The binder covered a stretch of β-sheet and its adjoining loops on a DUF3630 family protein from Pseudomonas. This surface offered an open strand edge, a patch of aromatic and small side chains, and acidic residues alongside. All structures were computed, and every verdict on binding was a prediction drawn from the modeled interface rather than a measurement.

Target sequence: MADSDIHLSDSSDGELFKRIADELQQTLNGTWTTQACGLDQYYRDLAVDGQVITLHLEHYLGIMLLVEDADSQWVASERFQAVVRRLQKA

Starting minibinder, 94 residues: MSPVVRFLLRVLLRFLRATEELGPMEEEIYITTPDPEADAEELFREIERIKGGLPPMEVSLEKEGDAWVVRVIVPEPDYSPGAVSIVTFRFRPN

Co-folded model of the target and the binder:
Amino acid sequence: MADSDIHLSDSSDGELFKRIADELQQTLNGTWTTQACGLDQYYRDLAVDGQVITLHLEHYLGIMLLVEDADSQWVASERFQAVVRRLQKA
Amino acid sequence: MSPVVRFLLRVLLRFLRATEELGPMEEEIYITTPDPEADAEELFREIERIKGGLPPMEVSLEKEGDAWVVRVIVPEPDYSPGAVSIVTFRFRPN
């Protein structure tokens, strides 16, 4: 099992967060479960292939993707890694 | 500790820092989750566990309509007598 905290953007932009969330869900074919929303802080859990990944925007930290307790082969897959690389360049 | 509760504790800590810089404030955080009671109870327990090392505060857990509400009230006597800062976490079902 793998734990990683992946930095996607220094931006604390809620509009960018929404675009990243939509692309993650569509590309990975996931379902949003737990969501939290404050003024400029956002949290969303995405259920994908029997795993949960977490997208969050935190004040001063930017946009992060947390992959906790996930299958290491799934995390290492080109499908997942390609999405992460694309999101990091956006 | 669940990832959402870990996130919400960080929200609380940042709120406390902001009140030190800017003075009294109020903030509301909305959570939708499969198990609002369980998540609210976990957040409440974790705040109680750490609050001894934080500025004085009162924390409560109450059900308000269809939401479970964790409310943190922080006295701000340095700004004026009776002044408070409040952060409210509202947990609702999906």
């Amino acid at each position: 099992m793998a734990d990683s905290d992946i930095h996607l953007s220094d931006s604390s932009d809620g509009e960018l967060f929404k675009r990243i969330a939509d692309e993650l869900q569509q590309t990975l074919n996931g379902t949003w479960t737990t969501q939290a929303c404050g003024l400029d802080q956002y949290y969303r859990d995405l259920a994908v292939d029997g795993q949960v990944i977490t997208l969050h925007l935190e004040h001063y930290l930017g946009i992060m993707l947390l992959v906790e307790d996930a299958d290491s082969q799934w995390v290492a897959s080109e499908r997942f890694q390609a999405v992460v690389r694309r999101l990091q360049k956006a | 500790m669940s990832p959402v509760v870990r996130f919400l504790l960080r929200v609380l800590l940042r709120f406390l820092r902001a009140t030190e810089e800017l003075g009294p404030m109020e903030e509301e955080i909305y959570i939708t989750t499969p198990d609002p009671e369980a998540d609210a109870e976990e957040l409440f327990r974790e705040i109680e566990r750490i609050k001894g090392g934080l500025p004085p505060m009162e924390v409560s857990l109450e059900k308000e309509g269809d939401a479970w509400v964790v409310r943190v009230i922080v006295p701000e006597p340095d700004y004026s007598p009776g002044a408070v800062s409040i952060v409210t976490f509202r947990f609702r079902p999906n």

The binder's first helix lay across the sheet. Its P3, V4 and F7 gathered around target Y43, while its R6 and R10 formed salt bridges with target E68 and E58, respectively. The binder's first strand paired with the target's edge, through backbone hydrogen bonds from Y30 to target C37 and from T32 to target Q35. Each trial edited the best design so far, called the parent. Residues below belong to the binder unless marked as the target's.

## Trial 1: V4L/I29V

V4L/I29V ranked better than the starting design and became the parent. In the helix, L4 kept valine's packing against target T34 and Y43 and its backbone hydrogen bond to the latter. In the strand, V29 settled against target G38, which isoleucine had only grazed, although V11 lost its contact with target Q41. A longer helix side chain and a shorter strand side chain may have fitted the sheet more closely, but their contributions were not separated.

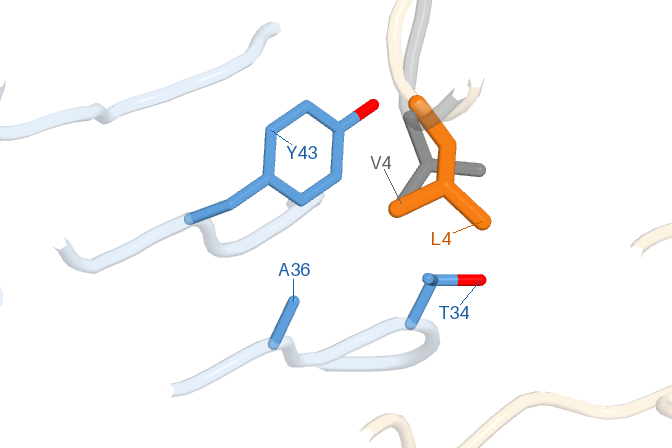
V4L beside target T34, A36 and Y43, with the old side chain gray, the new one orange and target residues blue. The close-ups each come from a single predicted structure, whose polar contacts are dashed; the text goes by what most predictions agree on, which may be fewer bonds.

## Trial 2: T32Q/P34Y

T32Q/P34Y ranked worse than the parent. Q32 preserved the strand's backbone bond to target Q35. In the following loop, proline had brushed target T34, whereas tyrosine rested on target T33, whose backbone lost its hydrogen bond from N94. The added packing may not have repaid that loss or the removal of a rigid proline.

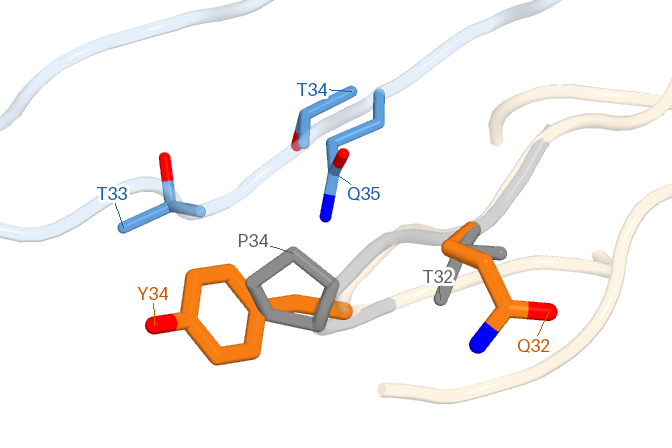
T32Q/P34Y with target T33, T34 and Q35.

## Trial 3: P3R/Y30V

With P3R/Y30V, the design ranked worse. R3 retained proline's contacts with target Y43 and L66, adding a hydrogen bond to target T54 and salt bridges to target E68 and D69. V30 maintained the strand pairing, but binder T33 stopped packing against target T34. Exposed salt bridges often yield little net energy, which may explain why the new ones did not carry the pair.

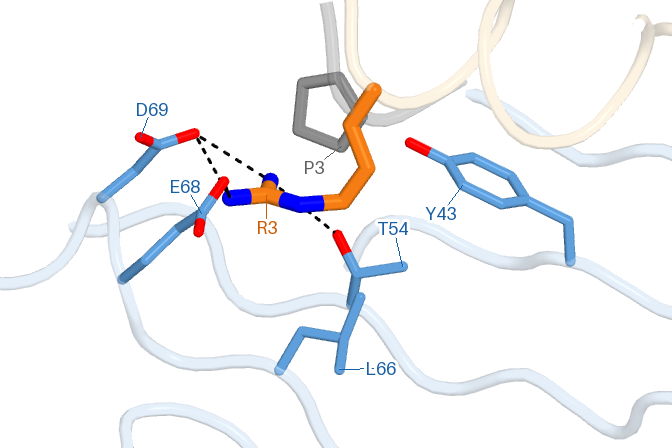
P3R among target Y43, T54, L66, E68 and D69.

## Trial 4: R14L/E27Y

The R14L/E27Y variant ranked worse. In the helix, L14 exchanged arginine's hydrogen bond to target Q41 for packing against target Y60. In the strand, Y27 kept glutamate's contacts with target L39 and also reached target G38, from which V29 withdrew. The new nonpolar contacts were perhaps a poor trade for those they replaced.

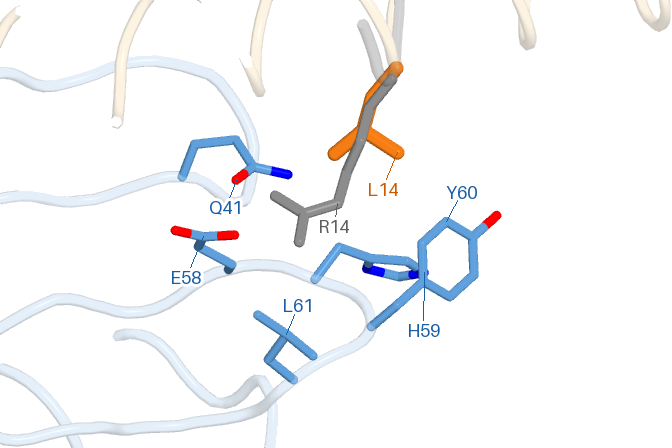
R14L near target Q41, E58, H59 and Y60.

## Trial 5: L4Y/T32I

L4Y/T32I ranked far worse, and the binder could not be placed reliably on the target. In the parent, L4 sat against target T34 and Y43, and T32 paired with target Q35. Tyrosine may have been too bulky for the leucine site, although a cost from the strand edit could not be excluded.

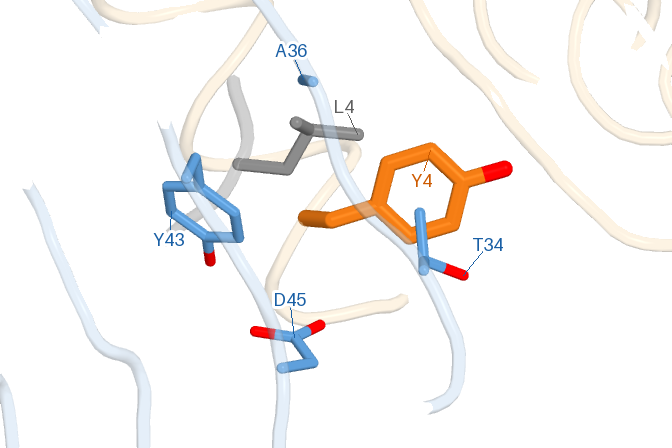
L4Y with target T34, A36, Y43 and D45.

## Trial 6: L8M/T32S

Combining L8M/T32S gave a design that ranked worse. Like leucine, M8 in the helix only skimmed target A36, and S32 kept the backbone bond to target Q35. The losses lay elsewhere: P3 packing with target Y43, R10 packing with target E58, and the E27 hydrogen bond to target L39. Together with new contacts from V11 and P34, this suggested a small, unfavorable shift of the binder.

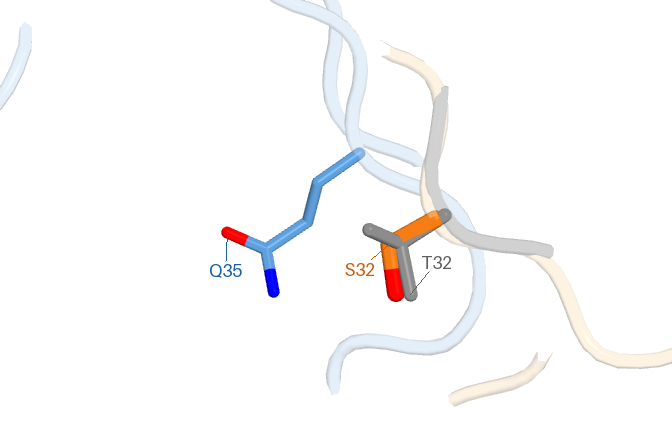
T32S opposite target Q35.

## Trial 7: F7Q/V29F

F7Q/V29F ranked far worse and yielded no dependable model of the complex. F7 had spanned target Q41, Y42, Y43, H56 and E58, a broad patch that polar glutamine would probably cover poorly. The edit at position 29 also put a large ring where valine had sat close to target G38, so either change could have been responsible.

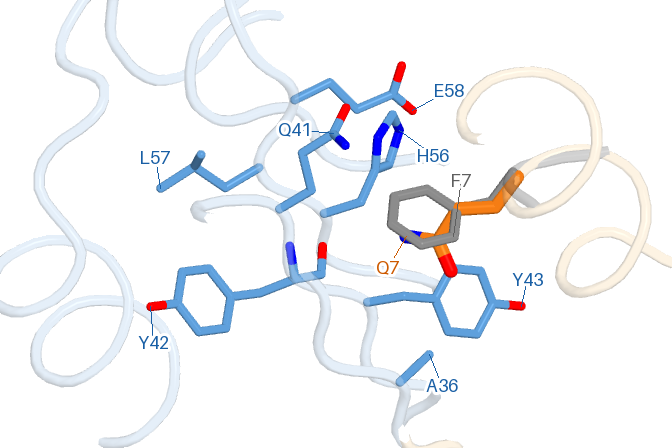
F7Q, overlaid on the parent's pose, with target Q41, Y43, H56 and E58.

## Trial 8: R10K/P34I

After R10K/P34I, the design ranked far worse. Lysine preserved the positive charge but lost arginine's salt bridge and packing with target E58, and F7 also lost contact with that glutamate. New packing, including I34 against target T33, did not compensate. Arginine's longer reach and flat guanidinium group probably suited target E58 better, though the loop edit may have contributed.

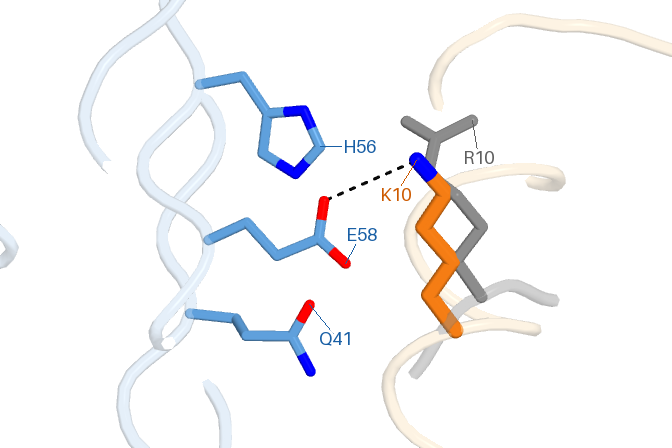
R10K beside target Q41, H56 and E58.

## Trial 9: P3T/L4S

P3T/L4S ranked far worse, leaving the binder's position uncertain. P3 had contacted target Y43 and L66, and L4 target T34 and Y43. Small hydroxyl-bearing side chains presumably supplied too little nonpolar surface to seat the start of the helix around that tyrosine.

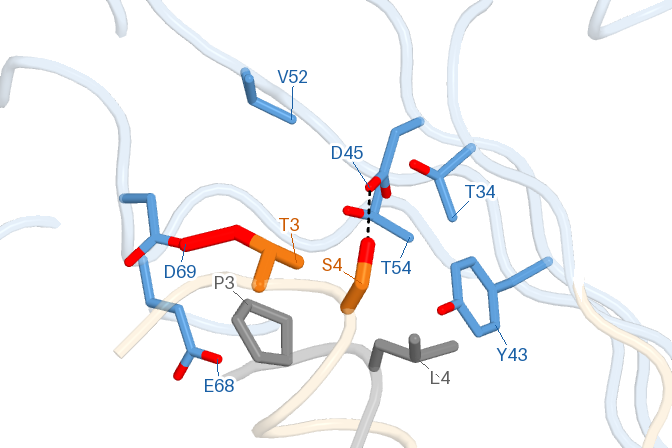
P3T/L4S near target T34, Y43, T54 and E68.

## Trial 10: F7G/R10K

The pair F7G/R10K ranked far worse, with no trustworthy bound arrangement. Glycine removed the ring that had lain against target Y43 and H56, and it also tends to destabilize helices. Lysine had already failed to hold the salt bridge to target E58 in trial 8, so both edits plausibly eroded the same central patch.

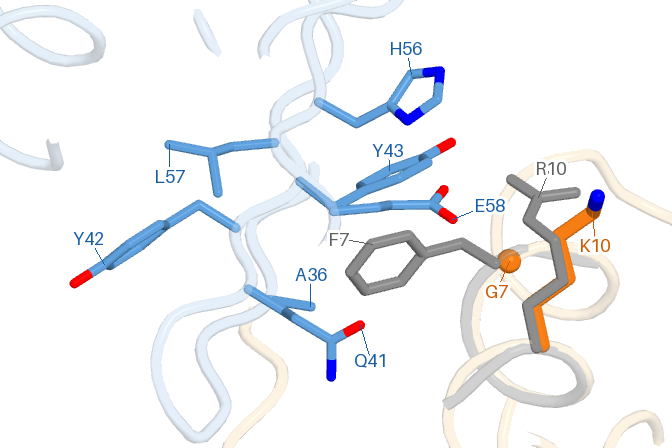
F7G/R10K, overlaid on the parent's pose, with target Q41, Y43, H56 and E58.

## Trial 11: F7M/P34S

F7M/P34S ranked far worse, and its contacts could not be assigned with confidence. Methionine is hydrophobic but lacks the flat, rigid face that F7 had presented to target Y43 and H56, suggesting that shape mattered here. P34 had made little contact, though serine may have loosened its loop.

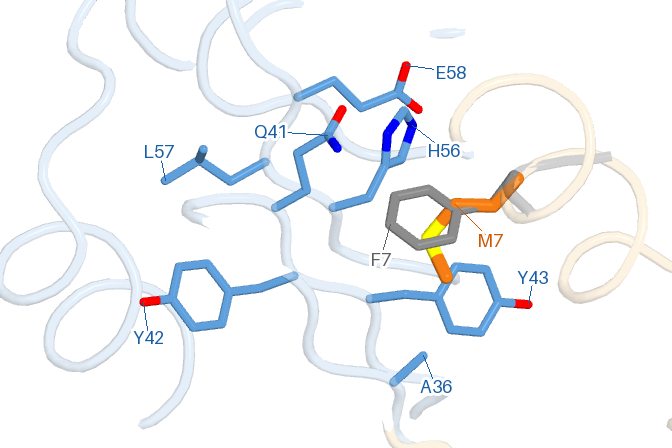
F7M, overlaid on the parent's pose, among target Q41, Y42, Y43 and H56.

## Trial 12: R17E/V87L

R17E/V87L ranked better, and both edits were carried forward in the new parent. Arginine had scarcely reached target Y60, whereas E17 packed against it and formed a hydrogen bond, as a carboxylate readily does with a tyrosine hydroxyl. In the fourth strand, V87 had lacked a steady target contact, but L87 lightly touched target L39. F15 gained packing on that same leucine, while E27 lost its hydrogen bond to the leucine's backbone. The gain probably came from engaging these two target loops, though neither edit was tested alone.

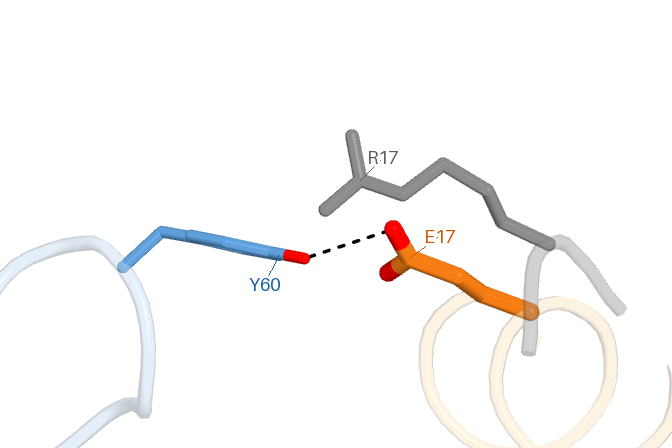
R17E beside target Y60.

## Trial 13: P3R/Y30V

Repeated on the new parent, P3R/Y30V again ranked worse. R3 made the same polar links to target T54, E68 and D69, this time giving up proline's contact with target L66. V30 still paired with target C37. Proline's fit at the helix start or tyrosine's support of the binder fold may have mattered, but the contacts did not settle the cause.

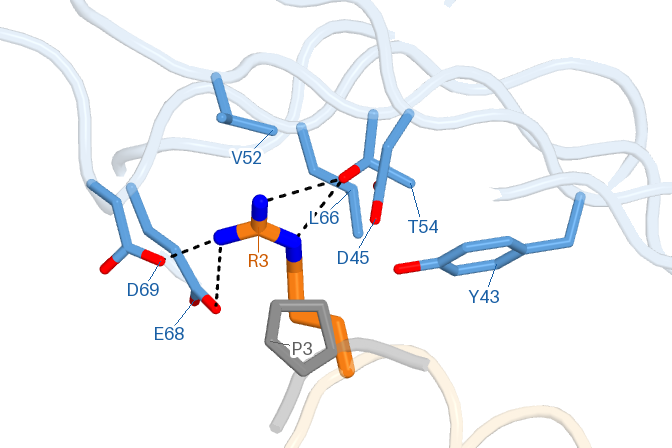
P3R with target Y43, T54, L66, E68 and D69.

## Trial 14: L8M/V11H

L8M/V11H ranked far worse. Position 8 stayed at the fringe of target A36. Valine had only brushed target L39 and Q41, whereas H11 packed and hydrogen-bonded with the latter. Farther along the helix, however, F15 lost target L39 and E17 lost target Y60. The larger histidine may have propped the helix away from those loops.

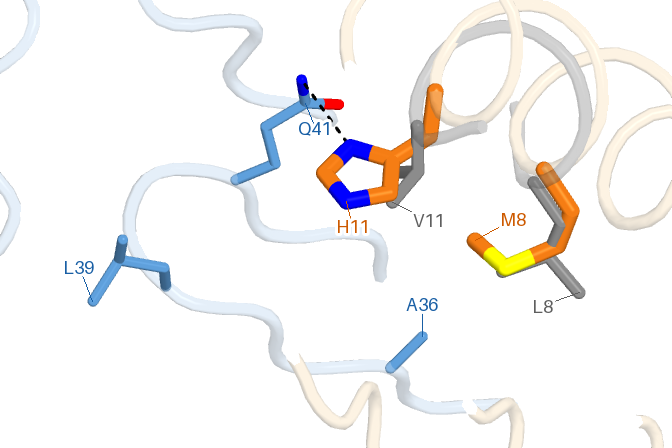
L8M/V11H near target A36, L39 and Q41.

## Trial 15: L8K/Y30L

With L8K/Y30L, the design ranked far worse and had no well-defined placement. L8 had made minimal contact with target A36, and Y30 had bonded to target C37 through its backbone, so the parent's contacts offered little explanation. Lysine may have introduced a charge where the binder's helix needed nonpolar packing.

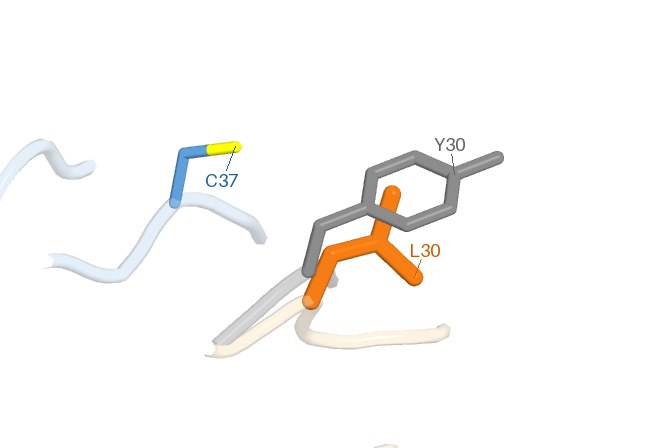
Y30L opposite target C37.

## Trial 16: F7I/P34T

F7I/P34T ranked far worse, without a reliable docked structure. β-branched isoleucine probably could not reproduce the ring's spread from target Y43 to target H56 and E58. Threonine also replaced the loop proline near target T34, so the loss could not be assigned to position 7 alone.

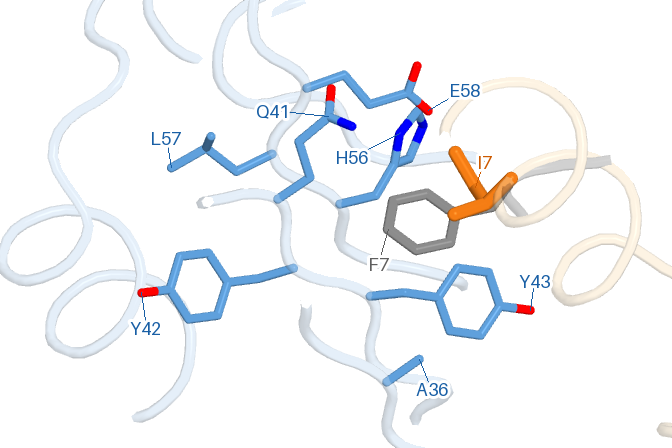
F7I, overlaid on the parent's pose, beside target Q41, Y43, H56 and E58.

## Design and interface preferences

The best design carried V4L/I29V/R17E/V87L. It ranked far better than the start, and its interface was predicted with confidence.

Final sequence: MSPLVRFLLRVLLRFLEATEELGPMEEEVYITTPDPEADAEELFREIERIKGGLPPMEVSLEKEGDAWVVRVIVPEPDYSPGAVSILTFRFRPN

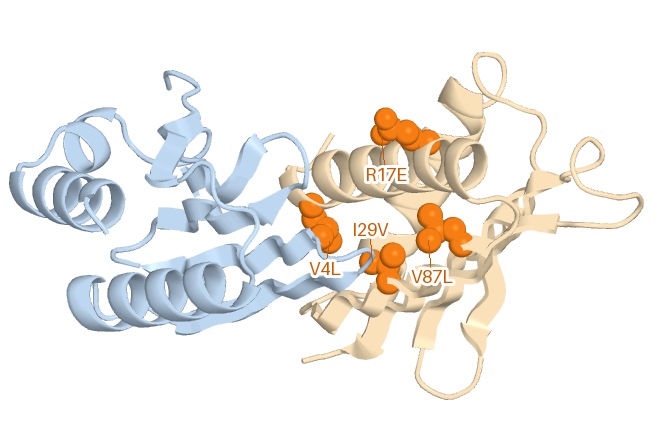
The final complex, with the target pale blue, the binder pale orange and side chains that differ from the start as orange spheres.

The predictions favored a helix with nonpolar P3 and L4 around target Y43, an aromatic F7 across the central patch, and arginines at positions 6 and 10 facing target E68 and E58. Farther along, they favored hydrophobic packing from F15 on target L39 and a hydrogen-bonding glutamate at position 17 beside target Y60. The adjacent strand paired through the backbones of Y30 and T32, with compact V29 against target G38 and I31 against target A36.

Because edits came in pairs, preferences at single positions remained inferences. The predictions disfavored every variant that replaced P3, F7, L8, R10, Y30, T32 or P34, as well as those with tyrosine or serine at position 4, histidine at 11 or phenylalanine at 29. Extra salt bridges from position 3 brought no net predicted benefit. The favored designs preserved the central packing and strand pairing while adjusting the fit around them.